Side-chain swaps in a nanobody against ribosomal protein uL22

A lone tryptophan sits on a beta strand of uL22, a protein of the bacterial large ribosomal subunit. With a nearby phenylalanine, it forms an aromatic patch bordered by charged residues, and this is the site our nanobody faces. All structures and binding outcomes here are computed predictions, not measurements.

Target sequence: MVSAGRAVAKYIKTSPYKMRKVIDLIRGKDVNLALGLLENVEKRSRIYLIRALKSAIASAKQGGKVKQDDLFIWKITADDGPTMRRYKAAAMGRATMIRKRTSHITIELGRTETPKIGKK

Starting nanobody: EVQLVESGGGVVQPGGSLRLSCAASGFTVSDHLMYWYRQAAGIERELIASINQSGRILYVDSVKGRFTISRDNSENTMYLQMNSLRAEDTGLYYCTALLFPGGSYYGQGELYWGQGTLVTVSS

Folding the sequences together gives this model.
Amino acid sequence: MVSAGRAVAKYIKTSPYKMRKVIDLIRGKDVNLALGLLENVEKRSRIYLIRALKSAIASAKQGGKVKQDDLFIWKITADDGPTMRRYKAAAMGRATMIRKRTSHITIELGRTETPKIGKK
Amino acid sequence: EVQLVESGGGVVQPGGSLRLSCAASGFTVSDHLMYWYRQAAGIERELIASINQSGRILYVDSVKGRFTISRDNSENTMYLQMNSLRAEDTGLYYCTALLFPGGSYYGQGELYWGQGTLVTVSS
Repeated sequence: MVSAGRAVAKYIKTSPYKMRKVIDLIRGKDVNLALGLLENVEKRSRIYLIRALKSAIASAKQGGKVKQDDLFIWKITADDGPTMRRYKAAAMGRATMIRKRTSHITIELGRTETPKIGKK
Repeated sequence: EVQLVESGGGVVQPGGSLRLSCAASGFTVSDHLMYWYRQAAGIERELIASINQSGRILYVDSVKGRFTISRDNSENTMYLQMNSLRAEDTGLYYCTALLFPGGSYYGQGELYWGQGTLVTVSS
């Protein structure tokens, strides 16, 4: 029941709604296909997801005997992060508060030859 | 509704051949990791072959060179061609798919199994 590789990326400056739409494209895919699919998504989600996925791949390969070609995305979720406050300059020297939603991403990789058991 | 239906099992002599089929509905076979497992009496199910979304195939050593996994996307069907069958290949053969029924909220994969098709290799 231990994942082959795992990455968590917190405080990503993209809304969970936007992030989940991109995540749906890559869930369950082998990691090479997922990396290729991410090249065609909007820039911000692309950057964060590629970084997180590469981190999970590196985590899996640290054990020494896992090939990247044998890895797939077993679990990937986007959870709500805190809403961050930003201030933009406004007329007459005032600042206007704006709210930016954030996301936390969790990726767990599985090996094709020993898929993670989640159900009987 | 997700369904996996295996067919093609039967009784063959050692050295013979069989072709198993796994007809899928409720999902597209090329979009998911797909597996063949087998289970002999009194033994745990064992993975024998897999094919991923990119077409990369893995076999366990005991079937390499004798078994060939393939799929036909127009028929939404996965196949297992079994040649040079041996008595130890006897068992119930299962088609399996990795699906994500919880989607964005749960995010974890689940294995879905067919009913199995029986292969008997006897002299």

Numbering runs sequentially along each chain, without an antibody scheme. Each mutant is built on and compared with the reference, meaning the best design so far. At the start, the binder's L33, L98, F100 and Q108 cover the target's aromatic pair, F72 and W74. CDR2 meets the target's acidic D30, D69 and D70, while binder Y35 lies against target T112 and P115.

Introduce F100W and what you get is essentially no shift in predicted binding. In CDR3, F100 rests against target R27, G28 and W74. Tryptophan keeps these partners, reaches F72 and hydrogen-bonds to the W74 backbone, while binder R56 comes near the like-charged target K67. Extra contacts need not add up to a gain, and F100 stays.

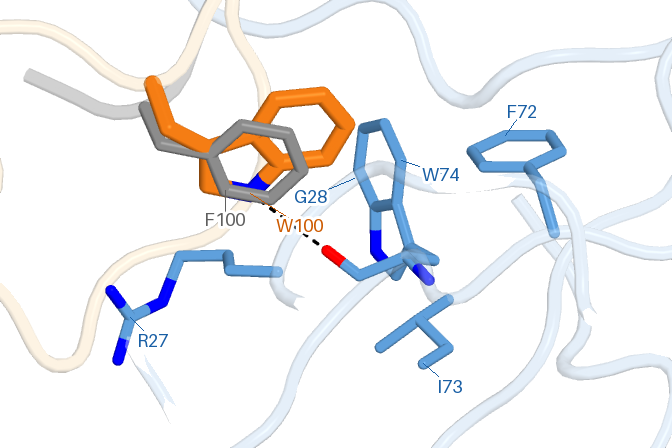
F100W beside target R27, G28, F72 and W74, with the old side chain gray, the new one orange and target residues blue. Dashes in these pictures mark polar contacts in a single prediction; the text counts only contacts that most of the models share.

In terms of predicted binding, L33P + F100W + Y106D is a large step backward. The mutant cannot be placed reliably on the target, so its contacts are unknown. F100W was neutral alone, which points toward the other swaps. Proline may distort CDR1 where L33 meets target F72, and aspartate adds a charge where Y106 only grazed target K75 and T77.

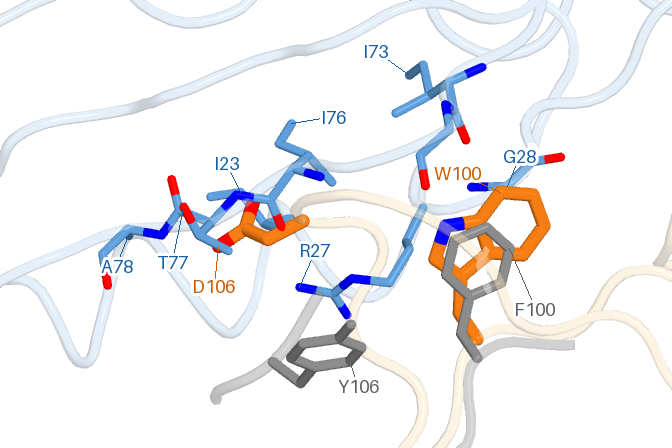
F100W and Y106D, laid onto the reference pose, near target R27, W74, I76 and T77.

For L58H + L98V, the computed effect on binding is strongly favorable. In CDR2, position 58 trades contact with target T112 for E113. In CDR3, the smaller valine keeps target W74 but gives up F72. A polar histidine plausibly suits the acidic neighborhood better than leucine, though neither swap can be credited separately. This mutant becomes the reference.

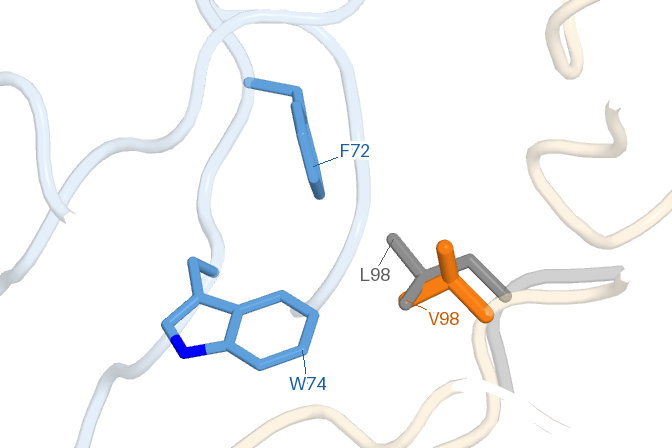
L98V beside target F72 and W74.

If R56W + Q108E goes ahead, the reference is expected to remain the better binder. In CDR2, tryptophan lies against target D69 and D70 but cannot keep arginine's salt bridge to D69. Glutamate at 108 holds on to target W74 and loses K75, despite their opposite charges. New contacts from binder N52 and Q53 around target D30 apparently do not compensate, and this pair alone cannot tell us which swap is costly.

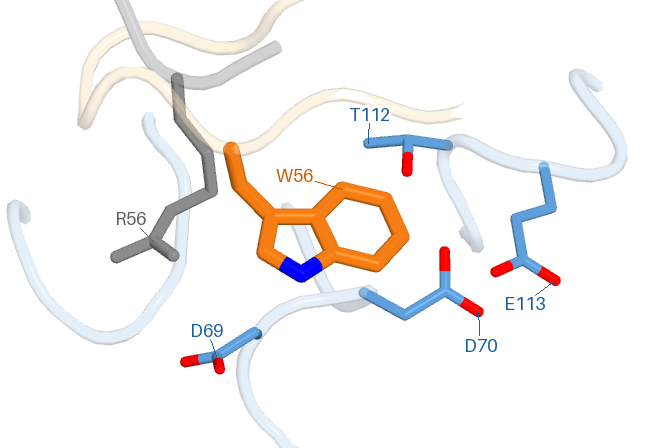
R56W with target D69, D70, T112 and E113.

R56W + V98L + G102K renders the binder more potent, as modelled. W56 again replaces the salt bridge with packing against target D69, the restored L98 touches target F72 in place of W74, and position 102 in CDR3 has no lasting contact before or after. Binder N52 and Q53 gain hydrogen bonds to the target backbone at D69 and D30, while CDR3 lets go of target D24 and I76. A better-seated CDR2 may outweigh that loss. All three swaps are carried forward.

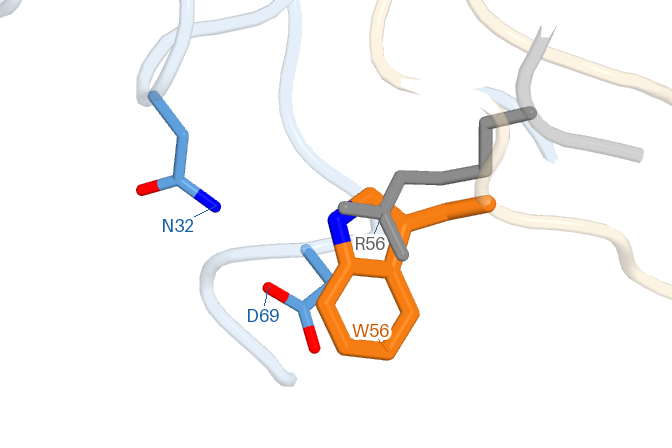
R56W beside target N32 and D69.

Introduce Q108F and what you get is a steep decline in predicted binding. Glutamine lay against target W74, and the mutant yields no trustworthy complex to compare. An aromatic partner for a tryptophan sounds attractive, but the rigid ring may not fit where a slender, polar side chain does.

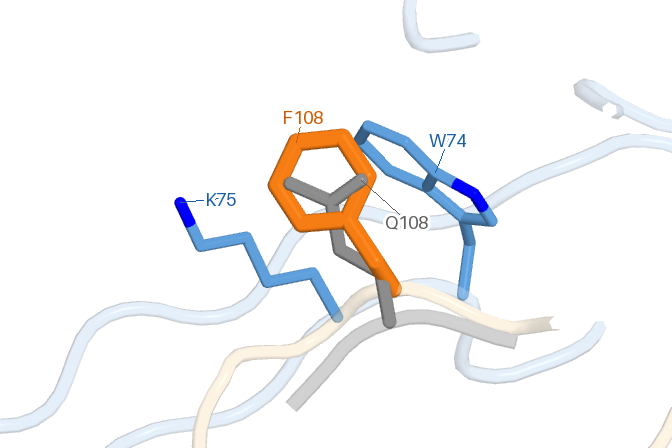
Q108F, superimposed on the reference pose, beside target W74 and K75.

In terms of computed binding, H58K is an improvement over the reference. Histidine touched and hydrogen-bonded to target E113, whereas lysine forms salt bridges with both D70 and E113. A flexible positive side chain seems well matched to these acids, even with the target's R111 close by. Binder L98 and L111 also gain contact with target P115, and the binder's framework W113 takes over target I117 from L111. K58 joins the reference.

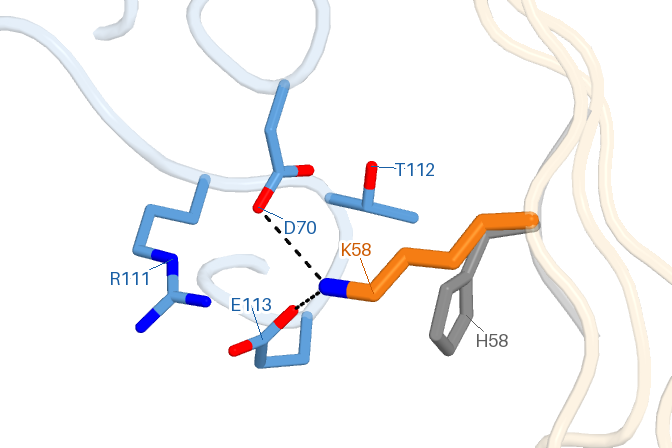
H58K among target D70, R111, T112 and E113.

For Y35S, the predicted effect on binding is strongly unfavorable. This CDR1 tyrosine presses against target T112 and hydrogen-bonds to its backbone. Serine makes no stable contact, and binder W113 loses target I117. Keeping a hydroxyl is evidently not enough without the ring that carries it to the target.

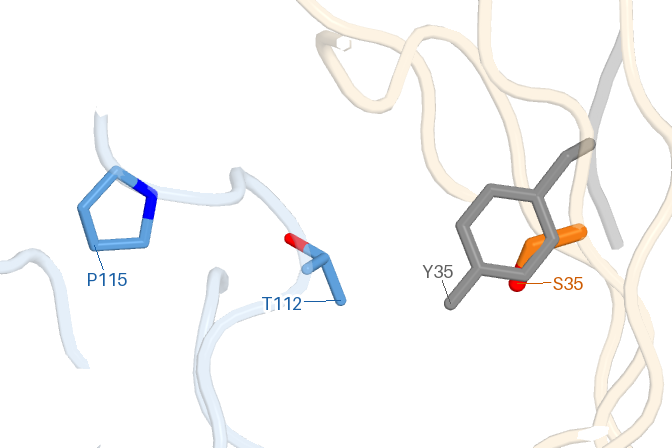
Y35S near target T112 and P115.

If L33W goes ahead, the reference is predicted to be much the better binder. Leucine touches only target F72, while tryptophan also reaches D70 and T112. However, binder Y35 loses its hydrogen bond to the T112 backbone, suggesting that the large ring crowds a useful neighbor. When judging a swap, check the residues around it too.

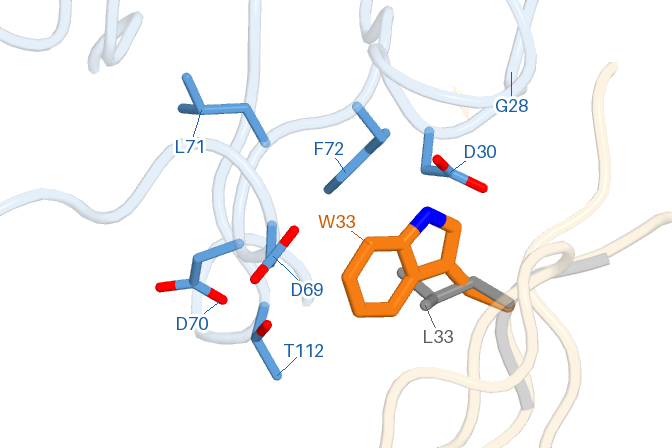
L33W with target D70, F72 and T112.

Y35F + Q53D renders the binder far less potent in the prediction, and no dependable binding arrangement emerges. Phenylalanine lacks the hydroxyl that bonded to target T112. In CDR2, Q53 bonded to the target backbone at G28 and D30, and aspartate would put a shorter, negative side chain beside the acidic D30. Either change could be responsible.

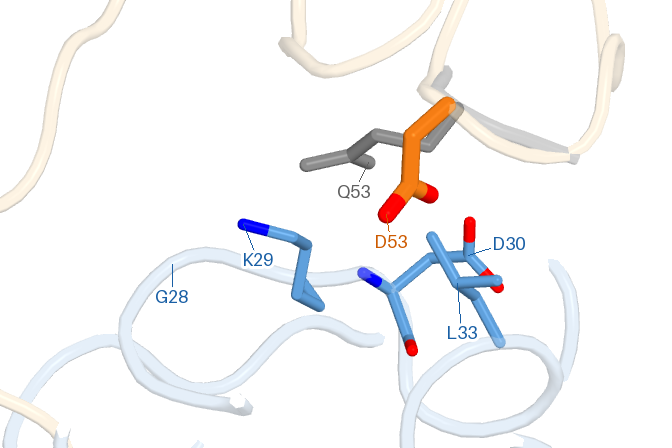
Q53D, overlaid on the reference pose, near target G28, K29, D30 and L33.

Introduce S50N + Q53S + Y105F and what you get is a large drop in expected binding. Position 50 in CDR2 only brushes target T112 either way. S53 still hydrogen-bonds to target D30 but lacks glutamine's reach to target G28, K29 and L33. In CDR3, F105 loses the tyrosine's contact with target R20. Packing also thins at target T112, P115 and I117, so the cost may be spread widely.

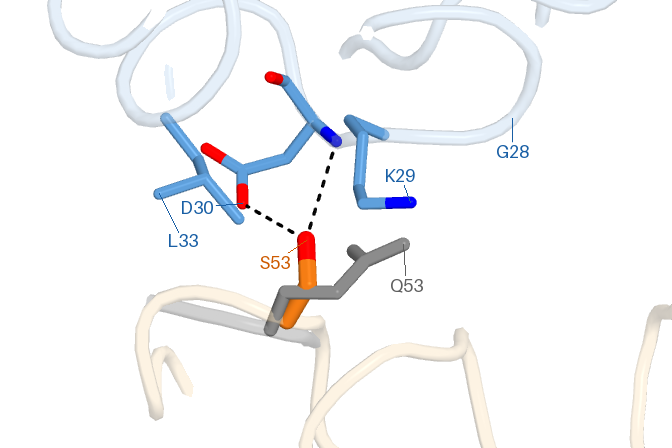
Q53S beside target G28, K29, D30 and L33.

In terms of modelled binding, Y106G is neither a clear gain nor a clear loss. Tyrosine skims target T77 and D79, and glycine skims K75 and T77. That a whole ring can go with so little effect suggests this CDR3 side chain is peripheral. The reference keeps Y106.

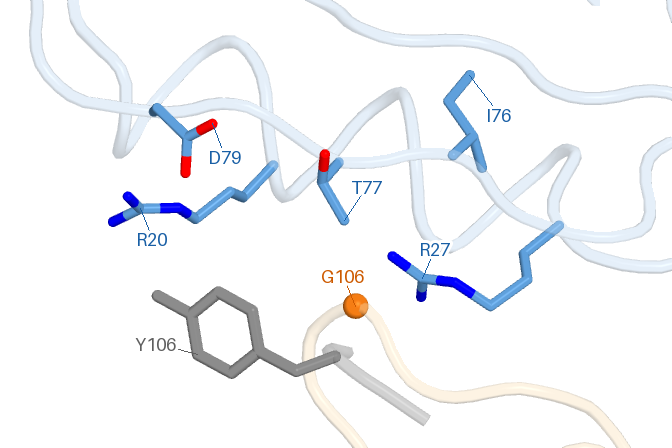
Y106G near target I76, T77 and D79.

For W56R + F100W + Q108P, the computed effect on binding is sharply unfavorable. R56 forms salt bridges with target D69 and D70, but binder N52 loses its bond to the D69 backbone. W100 again adds target F72 and a bond to the W74 backbone. P108 still touches target W74 but loses glutamine's hydrogen bond to it and the contact with K75. Since F100W was neutral earlier, positions 56 and 108 are the likelier causes.

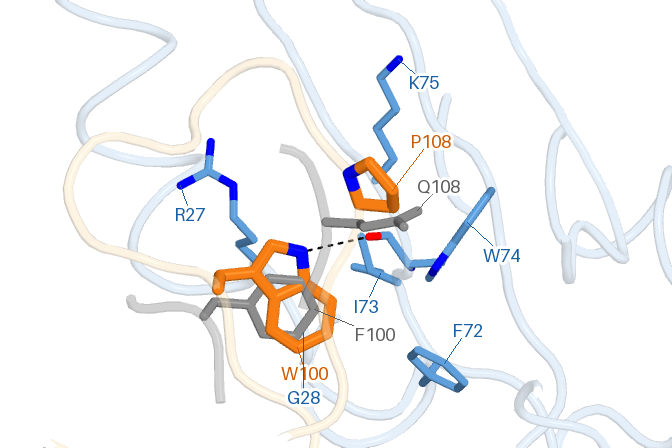
F100W and Q108P with target R27, F72, W74 and K75.

If D31N + Y105F + L111I goes ahead, the reference is expected to bind far better than the mutant. Position 31 in CDR1 stays in marginal contact with target K29, and position 111 in CDR3 still meets target P115, although binder L98 no longer does. F105 again loses target R20. That recurring loss hints that the tyrosine's hydroxyl matters, but these modest contact changes do not fully explain so large a drop.

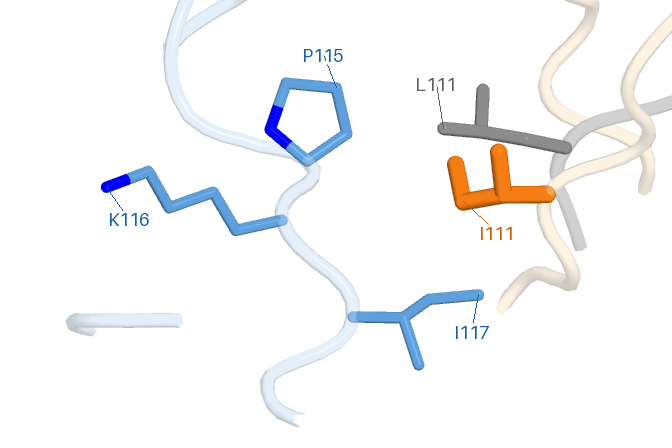
L111I beside target P115, K116 and I117.

W56R renders the binder much less potent, by prediction. Tryptophan lay across target D69 and D70. Arginine forms salt bridges with both, and CDR3 regains backbone hydrogen bonds to target W74 and I76. Yet the arginine also sits near the positive target K67, binder N52 loses its bond to D69, and binder Y35 loses its packing against T112. This lone swap shows that tryptophan is preferred in this background, perhaps because its broad ring steadies CDR2 better than exposed salt bridges can.

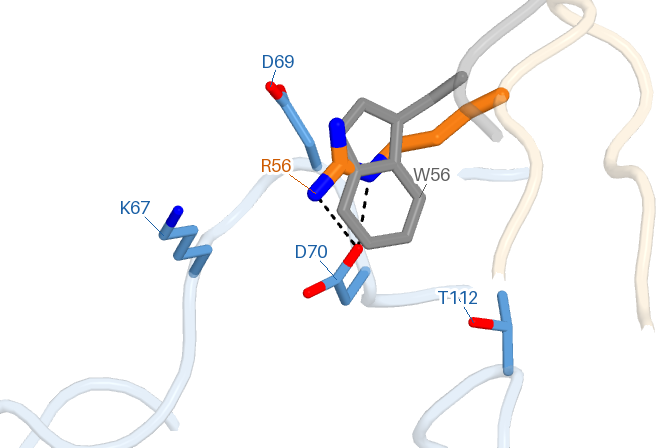
W56R among target K67, D69, D70 and T112.

The best design overall is the reference established by H58K. It differs from the start by R56W + L58K + G102K, has a confidently modelled interface, and is predicted to bind far better.

Final nanobody: EVQLVESGGGVVQPGGSLRLSCAASGFTVSDHLMYWYRQAAGIERELIASINQSGWIKYVDSVKGRFTISRDNSENTMYLQMNSLRAEDTGLYYCTALLFPKGSYYGQGELYWGQGTLVTVSS

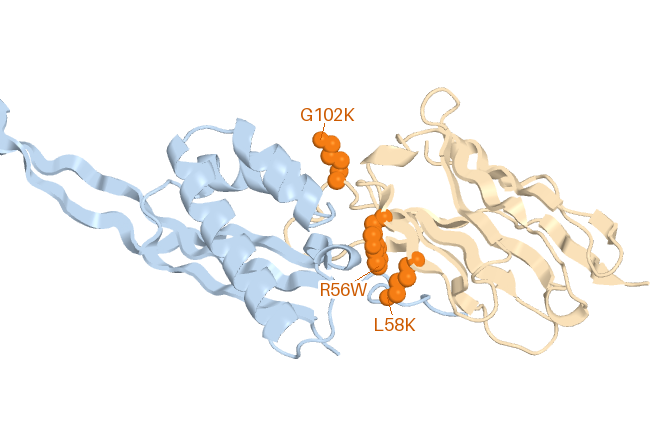
The whole final complex, with the target pale blue, the binder pale orange and side chains that differ from the start as orange spheres.

Against this target, the predictions favor a CDR2 that meets the acidic patch with both packing and charge: tryptophan at 56 over target D69 and D70, and lysine at 58 between D70 and E113. They favor covering target F72 and W74 with the binder's moderately sized L33, an aliphatic residue at 98, an aromatic ring at 100 and glutamine at 108. Binder position 35 appears to need tyrosine's reach to target T112. Binder Q53, against the target loop from G28 to D30, and Y105, against target R20, also look worth keeping, though that evidence comes only from combined swaps. Binder position 106 tolerates losing its ring, and K102 has no demonstrated role of its own.

The predictions argue against bulky rings at binder positions 33 and 108, a small side chain at 35, and trading W56 for arginine simply because the target is acidic there. They tend to reward a new contact only when the useful ones beside it survive.